# Exploring a minibinder interface on a nucleotidyltransferase domain

The target was a nucleotidyltransferase domain protein from Acididesulfobacillus acetoxydans: MLAFEAEIADITRQIGERFNPEQVYLFGSCAKGWAHSRSDIDLCIIMPTRDKRVLVRDMLLELNYERDVDIVVYTPEEWSKHSQDPSTFANVIRRTGVKLRG

The starting design was a 71-residue minibinder: QDLDEIYLQIQYLFQRRYSRFVREAIKEVKKEFPKNEGSNKAERKKKIKKILDEFEKMLDKEFKYLKKLLQ

Predicted structure:
Amino acid sequence: MLAFEAEIADITRQIGERFNPEQVYLFGSCAKGWAHSRSDIDLCIIMPTRDKRVLVRDMLLELNYERDVDIVVYTPEEWSKHSQDPSTFANVIRRTGVKLRG
Amino acid sequence: QDLDEIYLQIQYLFQRRYSRFVREAIKEVKKEFPKNEGSNKAERKKKIKKILDEFEKMLDKEFKYLKKLLQ
Repeated sequence: MLAFEAEIADITRQIGERFNPEQVYLFGSCAKGWAHSRSDIDLCIIMPTRDKRVLVRDMLLELNYERDVDIVVYTPEEWSKHSQDPSTFANVIRRTGVKLRG
Repeated sequence: QDLDEIYLQIQYLFQRRYSRFVREAIKEVKKEFPKNEGSNKAERKKKIKKILDEFEKMLDKEFKYLKKLLQ
């Protein structure tokens, strides 16, 4: 059972509508079943961007959410190259995360 | 193994810090300008931009330093 399912589904819907990423993964404590009442929602966004910081800023400013949300971004090229390499955080997210979109 | 992958891993950690800082900055600005319209929207954006600009400069300095240590 995924913790905070309604909240996660709603933020994922908003991300899809506003930003249309290629993929979204949930990772961290929520994805691993270790979440507690104060846990963040950790999201990994895969989409083209020339500036990851601008994308993160835009998402956090434009989306509506009550629970703390943290965002990391990979471009599709970065994801394709590195998510298959067991030595990377991208690979950990691919193996242990929950794909929410894409 | 190679330097590109090490930099990607460091960039991931810096992204985690940046995201958390942005979220906290937004919370603080909303306390100062709670649920308002008009000029408060403009003041929120102005304040957030100023806070983020300074933090981004700090992160860039730290990342440059780390790259120097790895070379």

Every structure and binding effect described here was computed, not measured.

The site centred on exposed target strands, where Ile71 and Val73 offered backbone hydrogen bonds beside a hydrophobic patch of Phe27, Val72 and Phe89. Next to this lay an acidic stretch formed by Asp40, Asp42, Asp68 and Asp70. A flanking target helix presented Arg53 and Arg57, followed by Leu60 and Leu61.

The binder's first helix crossed the whole site, placing Tyr12 on the hydrophobic patch and Arg16, Arg23 and Lys27 against the aspartates. Its second helix faced the target's arginines. Each step applied a few replacements to the current lead, initially the starting design.

## Step 1: R16M/K41L

R16M/K41L seemed to diminish predicted affinity. Binder Arg16 had lain across target Phe27 and Val72 while forming a salt bridge with Asp42. Methionine reached Phe27 and Asp70 but could not pair with a charge, and binder Gln9 also lost its hold on target Thr88 and Phe89. The new Leu41 only grazed target Leu61, so the missing arginine was the likelier cause.

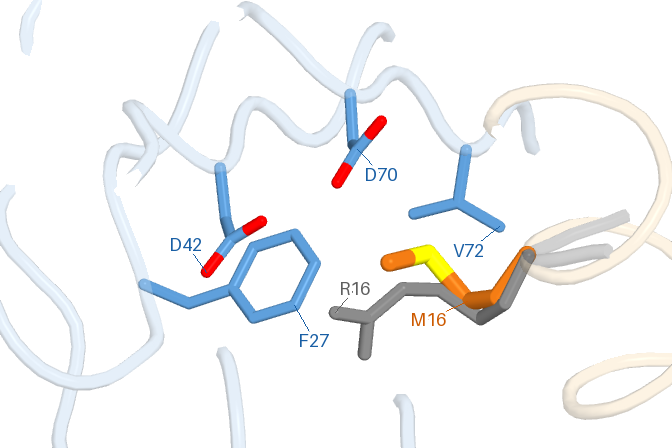
R16M beside target Phe27, Asp42, Asp70 and Val72, with the old side chain gray, the new one orange and target residues blue. Each close-up shows one of several predicted models, with close polar atoms joined by dashes; a bond that most other predictions lack is treated as absent in the text.

## Step 2: Y12L/D60Q

Variant Y12L/D60Q was predicted to be strongly affinity-lowering, and it could not be placed reliably on the target. Binder Tyr12 had covered target Val72 and Phe89, while Asp60, on the binder's second helix, had paired with target Arg53. Losing either the broad ring or the negative charge could have been responsible.

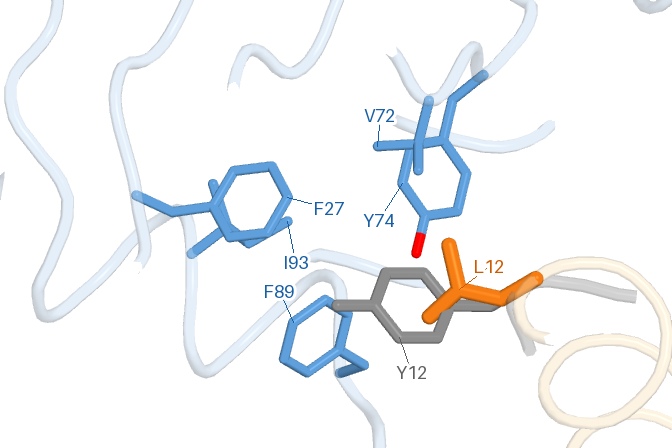
Y12L with target Phe27, Val72, Tyr74 and Phe89.

## Step 3: E5L/Q11T/R23K

The E5L/Q11T/R23K variant was modelled as binding less tightly than the current lead. Binder Arg23 had bridged target Asp40, Asp68 and Asp70. Lysine, with its more compact charged group, gave up Asp68 and leaned onto target Leu60 and Val69. Binder Leu5 removed a like charge near target Asp85, but both it and Thr11 made only marginal contact. No single replacement could be blamed.

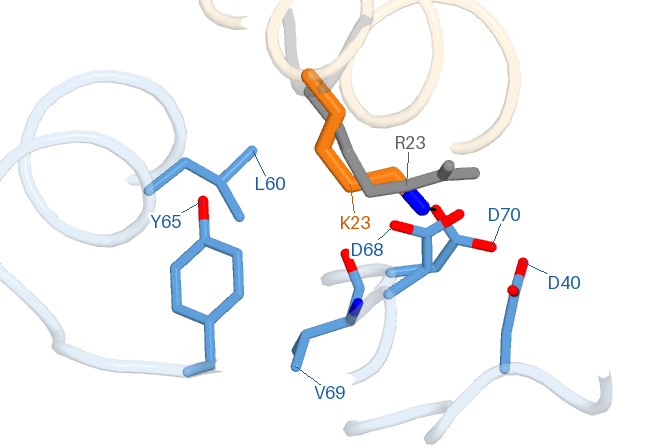
R23K among target Asp40, Leu60, Asp68, Val69 and Asp70.

## Step 4: Q15H/K27Y/L52I

The computed outcome of Q15H/K27Y/L52I was a large loss of binding, with no dependable model of the complex. Binder Gln15 had hydrogen-bonded to the backbone of target Val73, Lys27 had paired with target Asp68, and Leu52 had rested against target Arg57. Histidine may not have reproduced glutamine's geometry at the strand, and tyrosine could not supply lysine's charge.

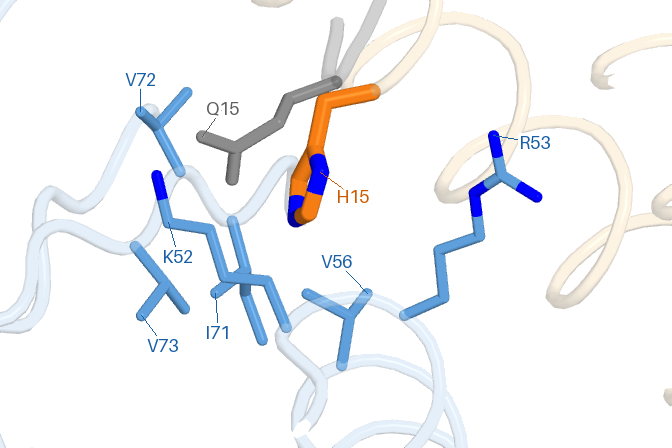
Q15H near target Ile71, Val72 and Val73.

## Step 5: L8F/E56Q

L8F/E56Q appeared to cut predicted affinity sharply. Binder Phe8 kept leucine's contact with target His82 and added Tyr74 and Glu78. On the second helix, Gln56 exchanged a salt bridge to target Arg57 for a hydrogen bond to target Arg53. These contacts did not explain so large a drop.

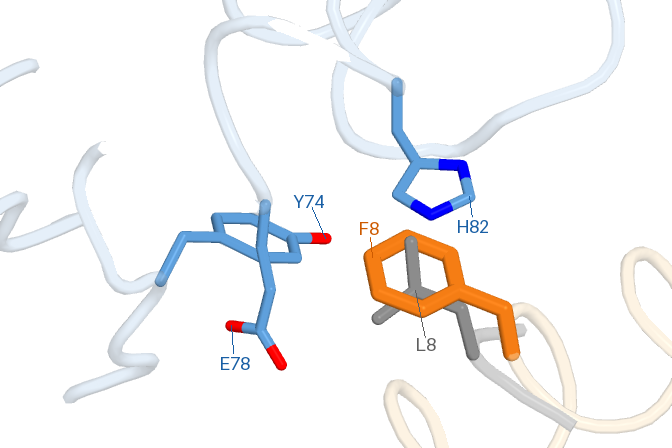
L8F beside target Tyr74, Glu78 and His82.

## Step 6: Q9S/R16W/V22Q

Variant Q9S/R16W/V22Q came out as strongly affinity-lowering in the prediction. Binder Gln9 had hydrogen-bonded to the backbone of target Ser87 and Phe89, which serine was apparently too short to do. Trp16 covered the old arginine site without the salt bridge to target Asp42, and Gln22 left target Leu60 for the backbone of Arg53. The binder as a whole shifted, loosening the hydrophobic contacts of its Tyr12, Leu13 and Tyr18.

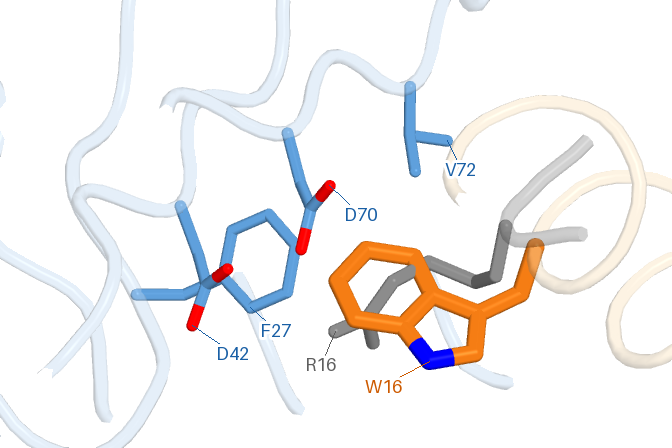
R16W with target Phe27, Asp42, Asp70 and Val72.

## Step 7: K27Y/L59V

The K27Y/L59V variant was expected to bind far less tightly than the current lead. Binder Tyr27 found no stable partner in place of the salt bridge to target Asp68, whereas Val59 gave up only a glancing contact with target Arg53. Both variants carrying K27Y had fared badly, which suggested that the charge mattered, although neither tested it alone.

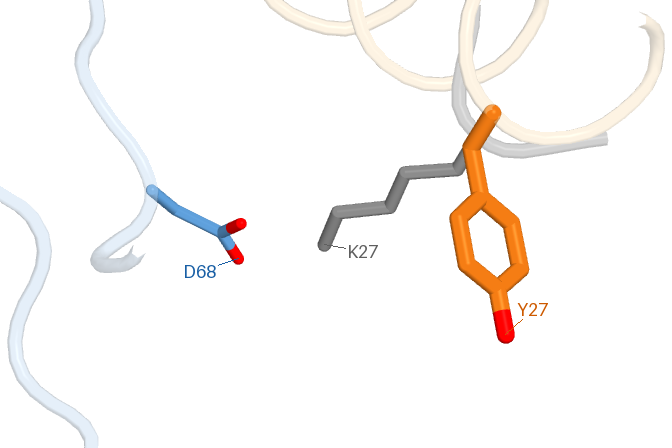
K27Y and target Asp68.

## Step 8: E5V/R23K

E5V/R23K produced no real change in computed binding and was not kept. Binder Lys23 behaved as in step 3, retaining target Asp40 and Asp70 but not Asp68. Val5 removed the like charge near target Asp85, and binder Asp4 gained a salt bridge to target Lys81. Lysine was therefore tolerable in this company, hinting that the loss in step 3 involved E5L or Q11T.

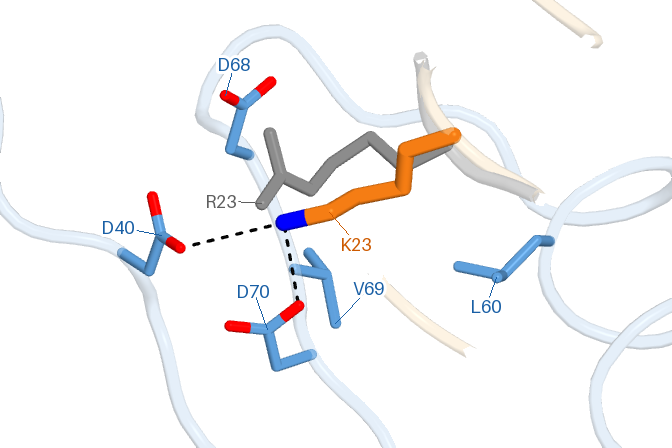
R23K with target Asp40, Leu60, Asp68, Val69 and Asp70.

## Step 9: S19Q/L52F

S19Q/L52F seemed to diminish predicted affinity greatly, leaving the binding mode uncertain. Binder Ser19 had hydrogen-bonded to the backbone of target Ile71. A serine reaching backbone implies a close approach, so glutamine may have had too little room. The bulkier Phe52, replacing a leucine against target Arg57, could also have contributed.

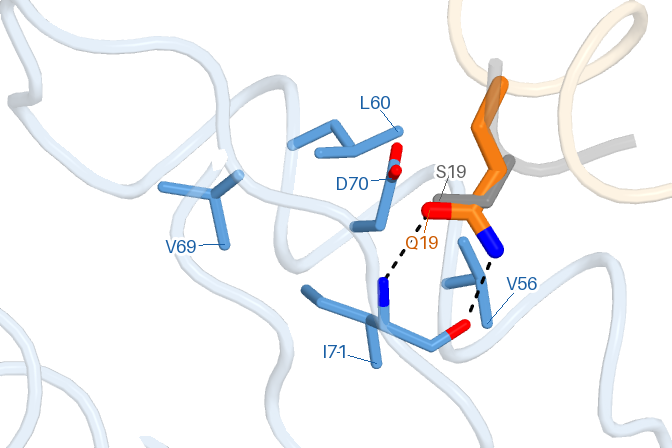
S19Q near target Val56, Leu60, Val69 and Ile71.

## Step 10: Y18T/R20Q/D60R

Variant Y18T/R20Q/D60R was computed to be severely affinity-lowering, and no trustworthy complex emerged. Threonine removed the binder ring that had lain against target Arg53 and Val56, while D60R put a positive charge where an acid had paired with that same arginine. Both plausibly weakened the grip on the target helix. Binder Arg20 had only brushed target Asp70.

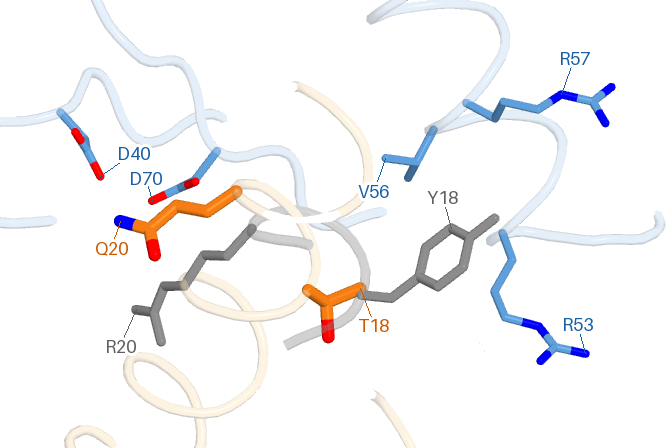
Y18T and R20Q with target Asp40, Arg53, Val56 and Asp70.

## Step 11: Q9N/I48V

The Q9N/I48V variant was predicted to bind more tightly than the current lead, and took its place. Binder Asn9 preserved the hydrogen bonds to the backbone of target Ser87 and Phe89, along with the packing against Thr88 and Phe89. A shorter amide may have done the same job with less flexibility to lose. On the second helix, Val48 settled against target Leu61, which isoleucine had only skimmed, and binder Lys45 joined it. Binder Asp4 also paired with target Lys81. The gain could not be assigned to either replacement alone.

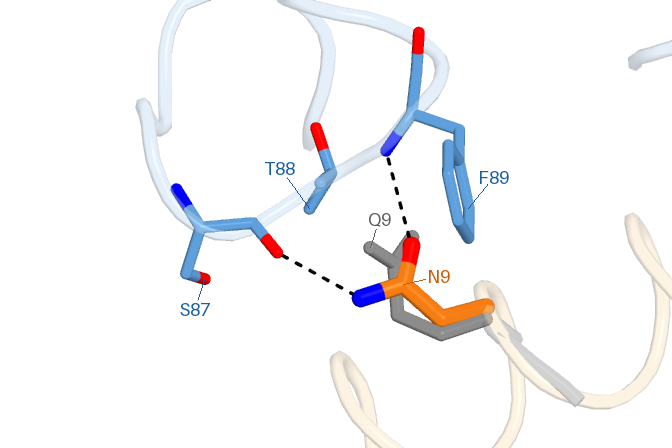
Q9N beside target Ser87, Thr88 and Phe89.

## Step 12: R23L/I26V

The predicted outcome of R23L/I26V was a large loss of binding, without a well-defined complex. Leucine could make none of binder Arg23's salt bridges to target Asp40, Asp68 and Asp70, and the milder results with lysine suggested a need for positive charge here. However, Val26 also trimmed the side chain covering target Leu60 and Leu61, so the cause was not isolated.

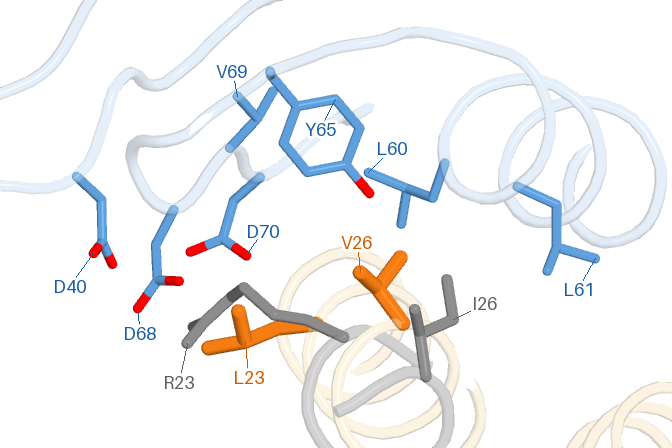
R23L and I26V, laid onto the earlier design's pose, with target Asp40, Leu60, Leu61, Asp68 and Asp70.

## Step 13: Q15R/N36F/L59F

Q15R/N36F/L59F appeared to reduce modelled affinity greatly, and the binder's position became unreliable. Its loop residue Asn36 had made no lasting target contact, and Leu59 very little. Suspicion therefore fell on losing Gln15 and its bond to the backbone of target Val73, as in step 4, though the new phenylalanines might have disturbed the binder itself.

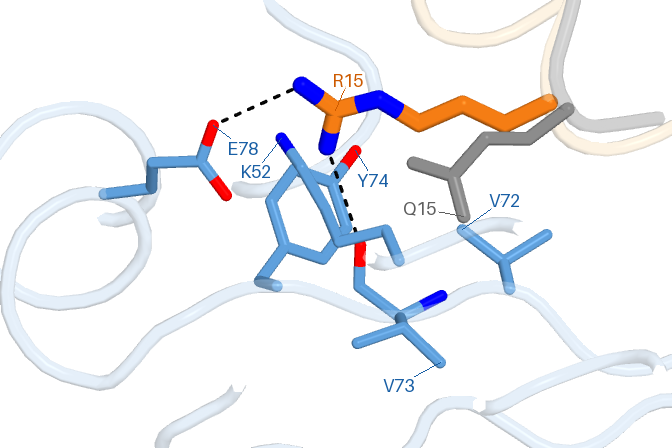
Q15R near target Lys52, Val72, Val73 and Glu78.

## Step 14: I26V/P34K

Variant I26V/P34K was predicted to be strongly affinity-lowering. Binder Val26 still reached target Leu61 but no longer Leu60. On the second helix, Lys45 lost its packing with target Leu61, as did Glu56 with target Arg53. Reduced bulk at position 26 may have mattered. Alternatively, although binder position 34 stayed clear of the target, removing its loop proline may have altered how the helices sat together.

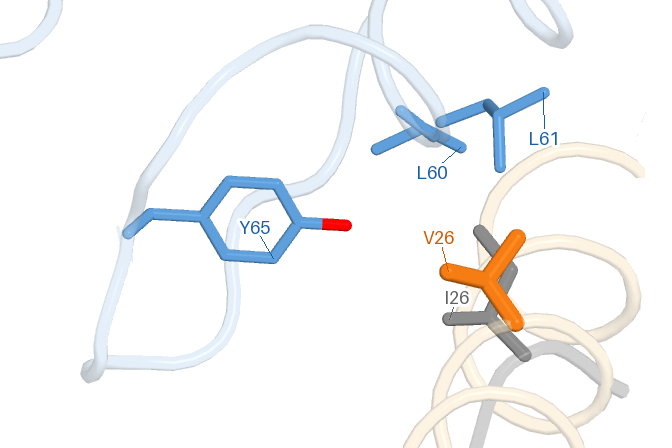
I26V with target Leu60, Leu61 and Tyr65.

## Step 15: E5K/I26Y/V48L

The E5K/I26Y/V48L variant was modelled as binding about as tightly as the current lead, which stayed in place. Binder Lys5 turned the like-charge encounter with target Asp85 into a salt bridge, but surrendered the hydrogen bond that Glu5 by then made to target His82. Binder Tyr26 and Leu48 both contacted target Leu61. Tyr26 lacked the contact with target Leu60, just as Val26 had, so that loss alone was unlikely to explain step 14.

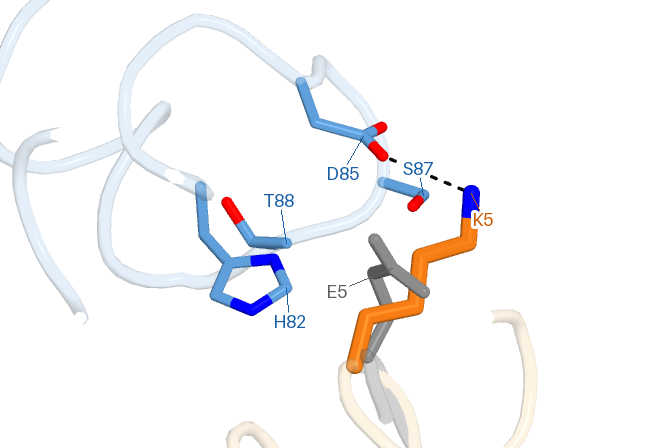
E5K among target His82, Asp85, Ser87 and Thr88.

## Step 16: Y12F/L13A/L52Y

Y12F/L13A/L52Y gave a large loss of computed binding. Binder Phe12 touched more of the hydrophobic patch, adding target Phe27, Tyr74 and Ile93, and Tyr52 gained a hydrogen bond to target Arg57. Against that, Ala13 lost target Phe89, binder Arg16 came away from target Phe27, and binder Val48 from target Leu61. The established packing may have been worth more than the new contacts.

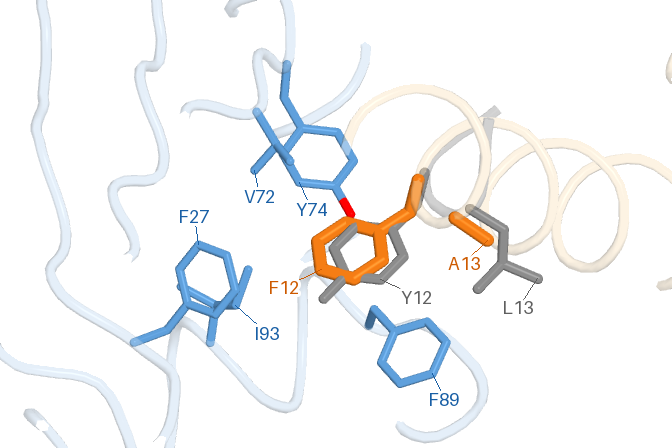
Y12F and L13A with target Phe27, Val72, Tyr74, Phe89 and Ile93.

## Step 17: V22A/K49F/E56A

V22A/K49F/E56A seemed to enhance predicted affinity, and the variant became the current lead. Binder Lys49 had hardly engaged target Arg57, whereas phenylalanine lay against both Arg57 and Leu61. An aromatic face suits arginine and leucine alike, and it removed a positive charge from a basic neighbourhood. That may have outweighed the reduced contact of Ala22 with target Leu60 and the salt bridge to Arg57 lost with E56A, though the effects were not separated. Binder Ala56 still touched target Arg53, and Tyr18 gained a hydrogen bond to that arginine's backbone.

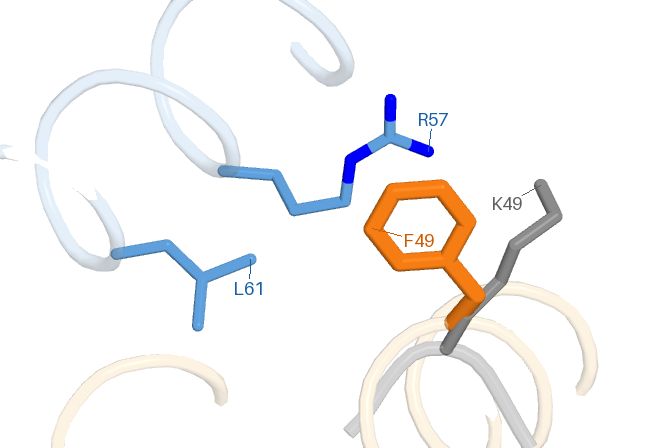
K49F beside target Arg57 and Leu61.

## Step 18: N9I/L13N/Y18N

Variant N9I/L13N/Y18N was computed to be affinity-lowering. Binder Ile9 had no amide to offer the backbone of target Ser87 and Phe89, and polar Asn13 abandoned the Phe89 ring. Asn18 still touched target Arg53 but lost the backbone hydrogen bond and the contact with target Val56. Each replacement removed something, so the cost may have been shared.

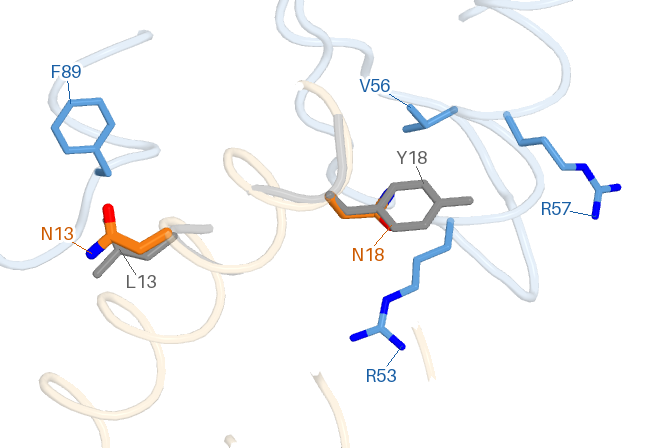
Y18N and L13N with target Arg53, Val56, Arg57 and Phe89.

## Step 19: R16G/R20Y/F49W

The R16G/R20Y/F49W variant was expected to bind far less tightly than the current lead, and no convincing arrangement was found for it. The replacements removed the salt bridges from binder Arg16 to target Asp42 and from Arg20, by then engaged, to target Asp70. Glycine may also have destabilised the first helix, while the fit of Trp49 could not be judged.

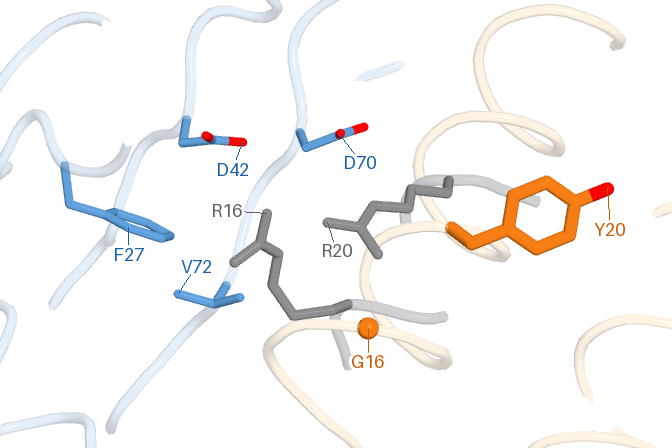
R20Y and R16G, laid onto the earlier design's pose, with target Phe27, Asp42, Asp70 and Val72.

## The final design: Q9N/V22A/I48V/K49F/E56A

The best design combined the replacements from steps 11 and 17. It had a confidently modelled interface and was predicted to bind better than the start.

Its sequence was: QDLDEIYLNIQYLFQRRYSRFAREAIKEVKKEFPKNEGSNKAERKKKVFKILDEFAKMLDKEFKYLKKLLQ

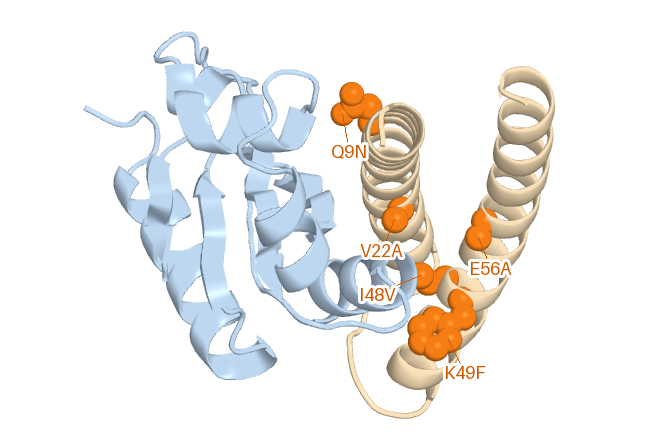
The final complex, with the target pale blue, the binder pale orange and the side chains that differ from the start as orange spheres.

## What this target wants from a binder

The predictions favored a first helix that met exposed target backbone with well-sized polar groups: an amide at binder position 9, with Gln15 and Ser19 along the strand. Around these they favored substantial hydrophobic side chains, with Tyr12 and Leu13 on target Phe89, Tyr18 on target Arg53 and Val56, and Ile26 on target Leu60 and Leu61. Facing the aspartates, they favored positive charge at binder positions 16, 23 and 27, and possibly 20. On the second helix, both improvements included new nonpolar packing against target Leu61, from Val48 and then Phe49. The acid at binder position 56 was dispensable in that setting, while Asp60 remained paired with target Arg53.

The predictions went against variants that removed the basic residues, shrank the hydrophobic anchors or swapped the backbone-binding groups for different chemistry. Since replacements always came in combination, these preferences remained inferences. Extra contacts alone were a poor guide, and the favored designs added packing at the edge of the site while leaving the central hydrogen bonds and salt bridges intact.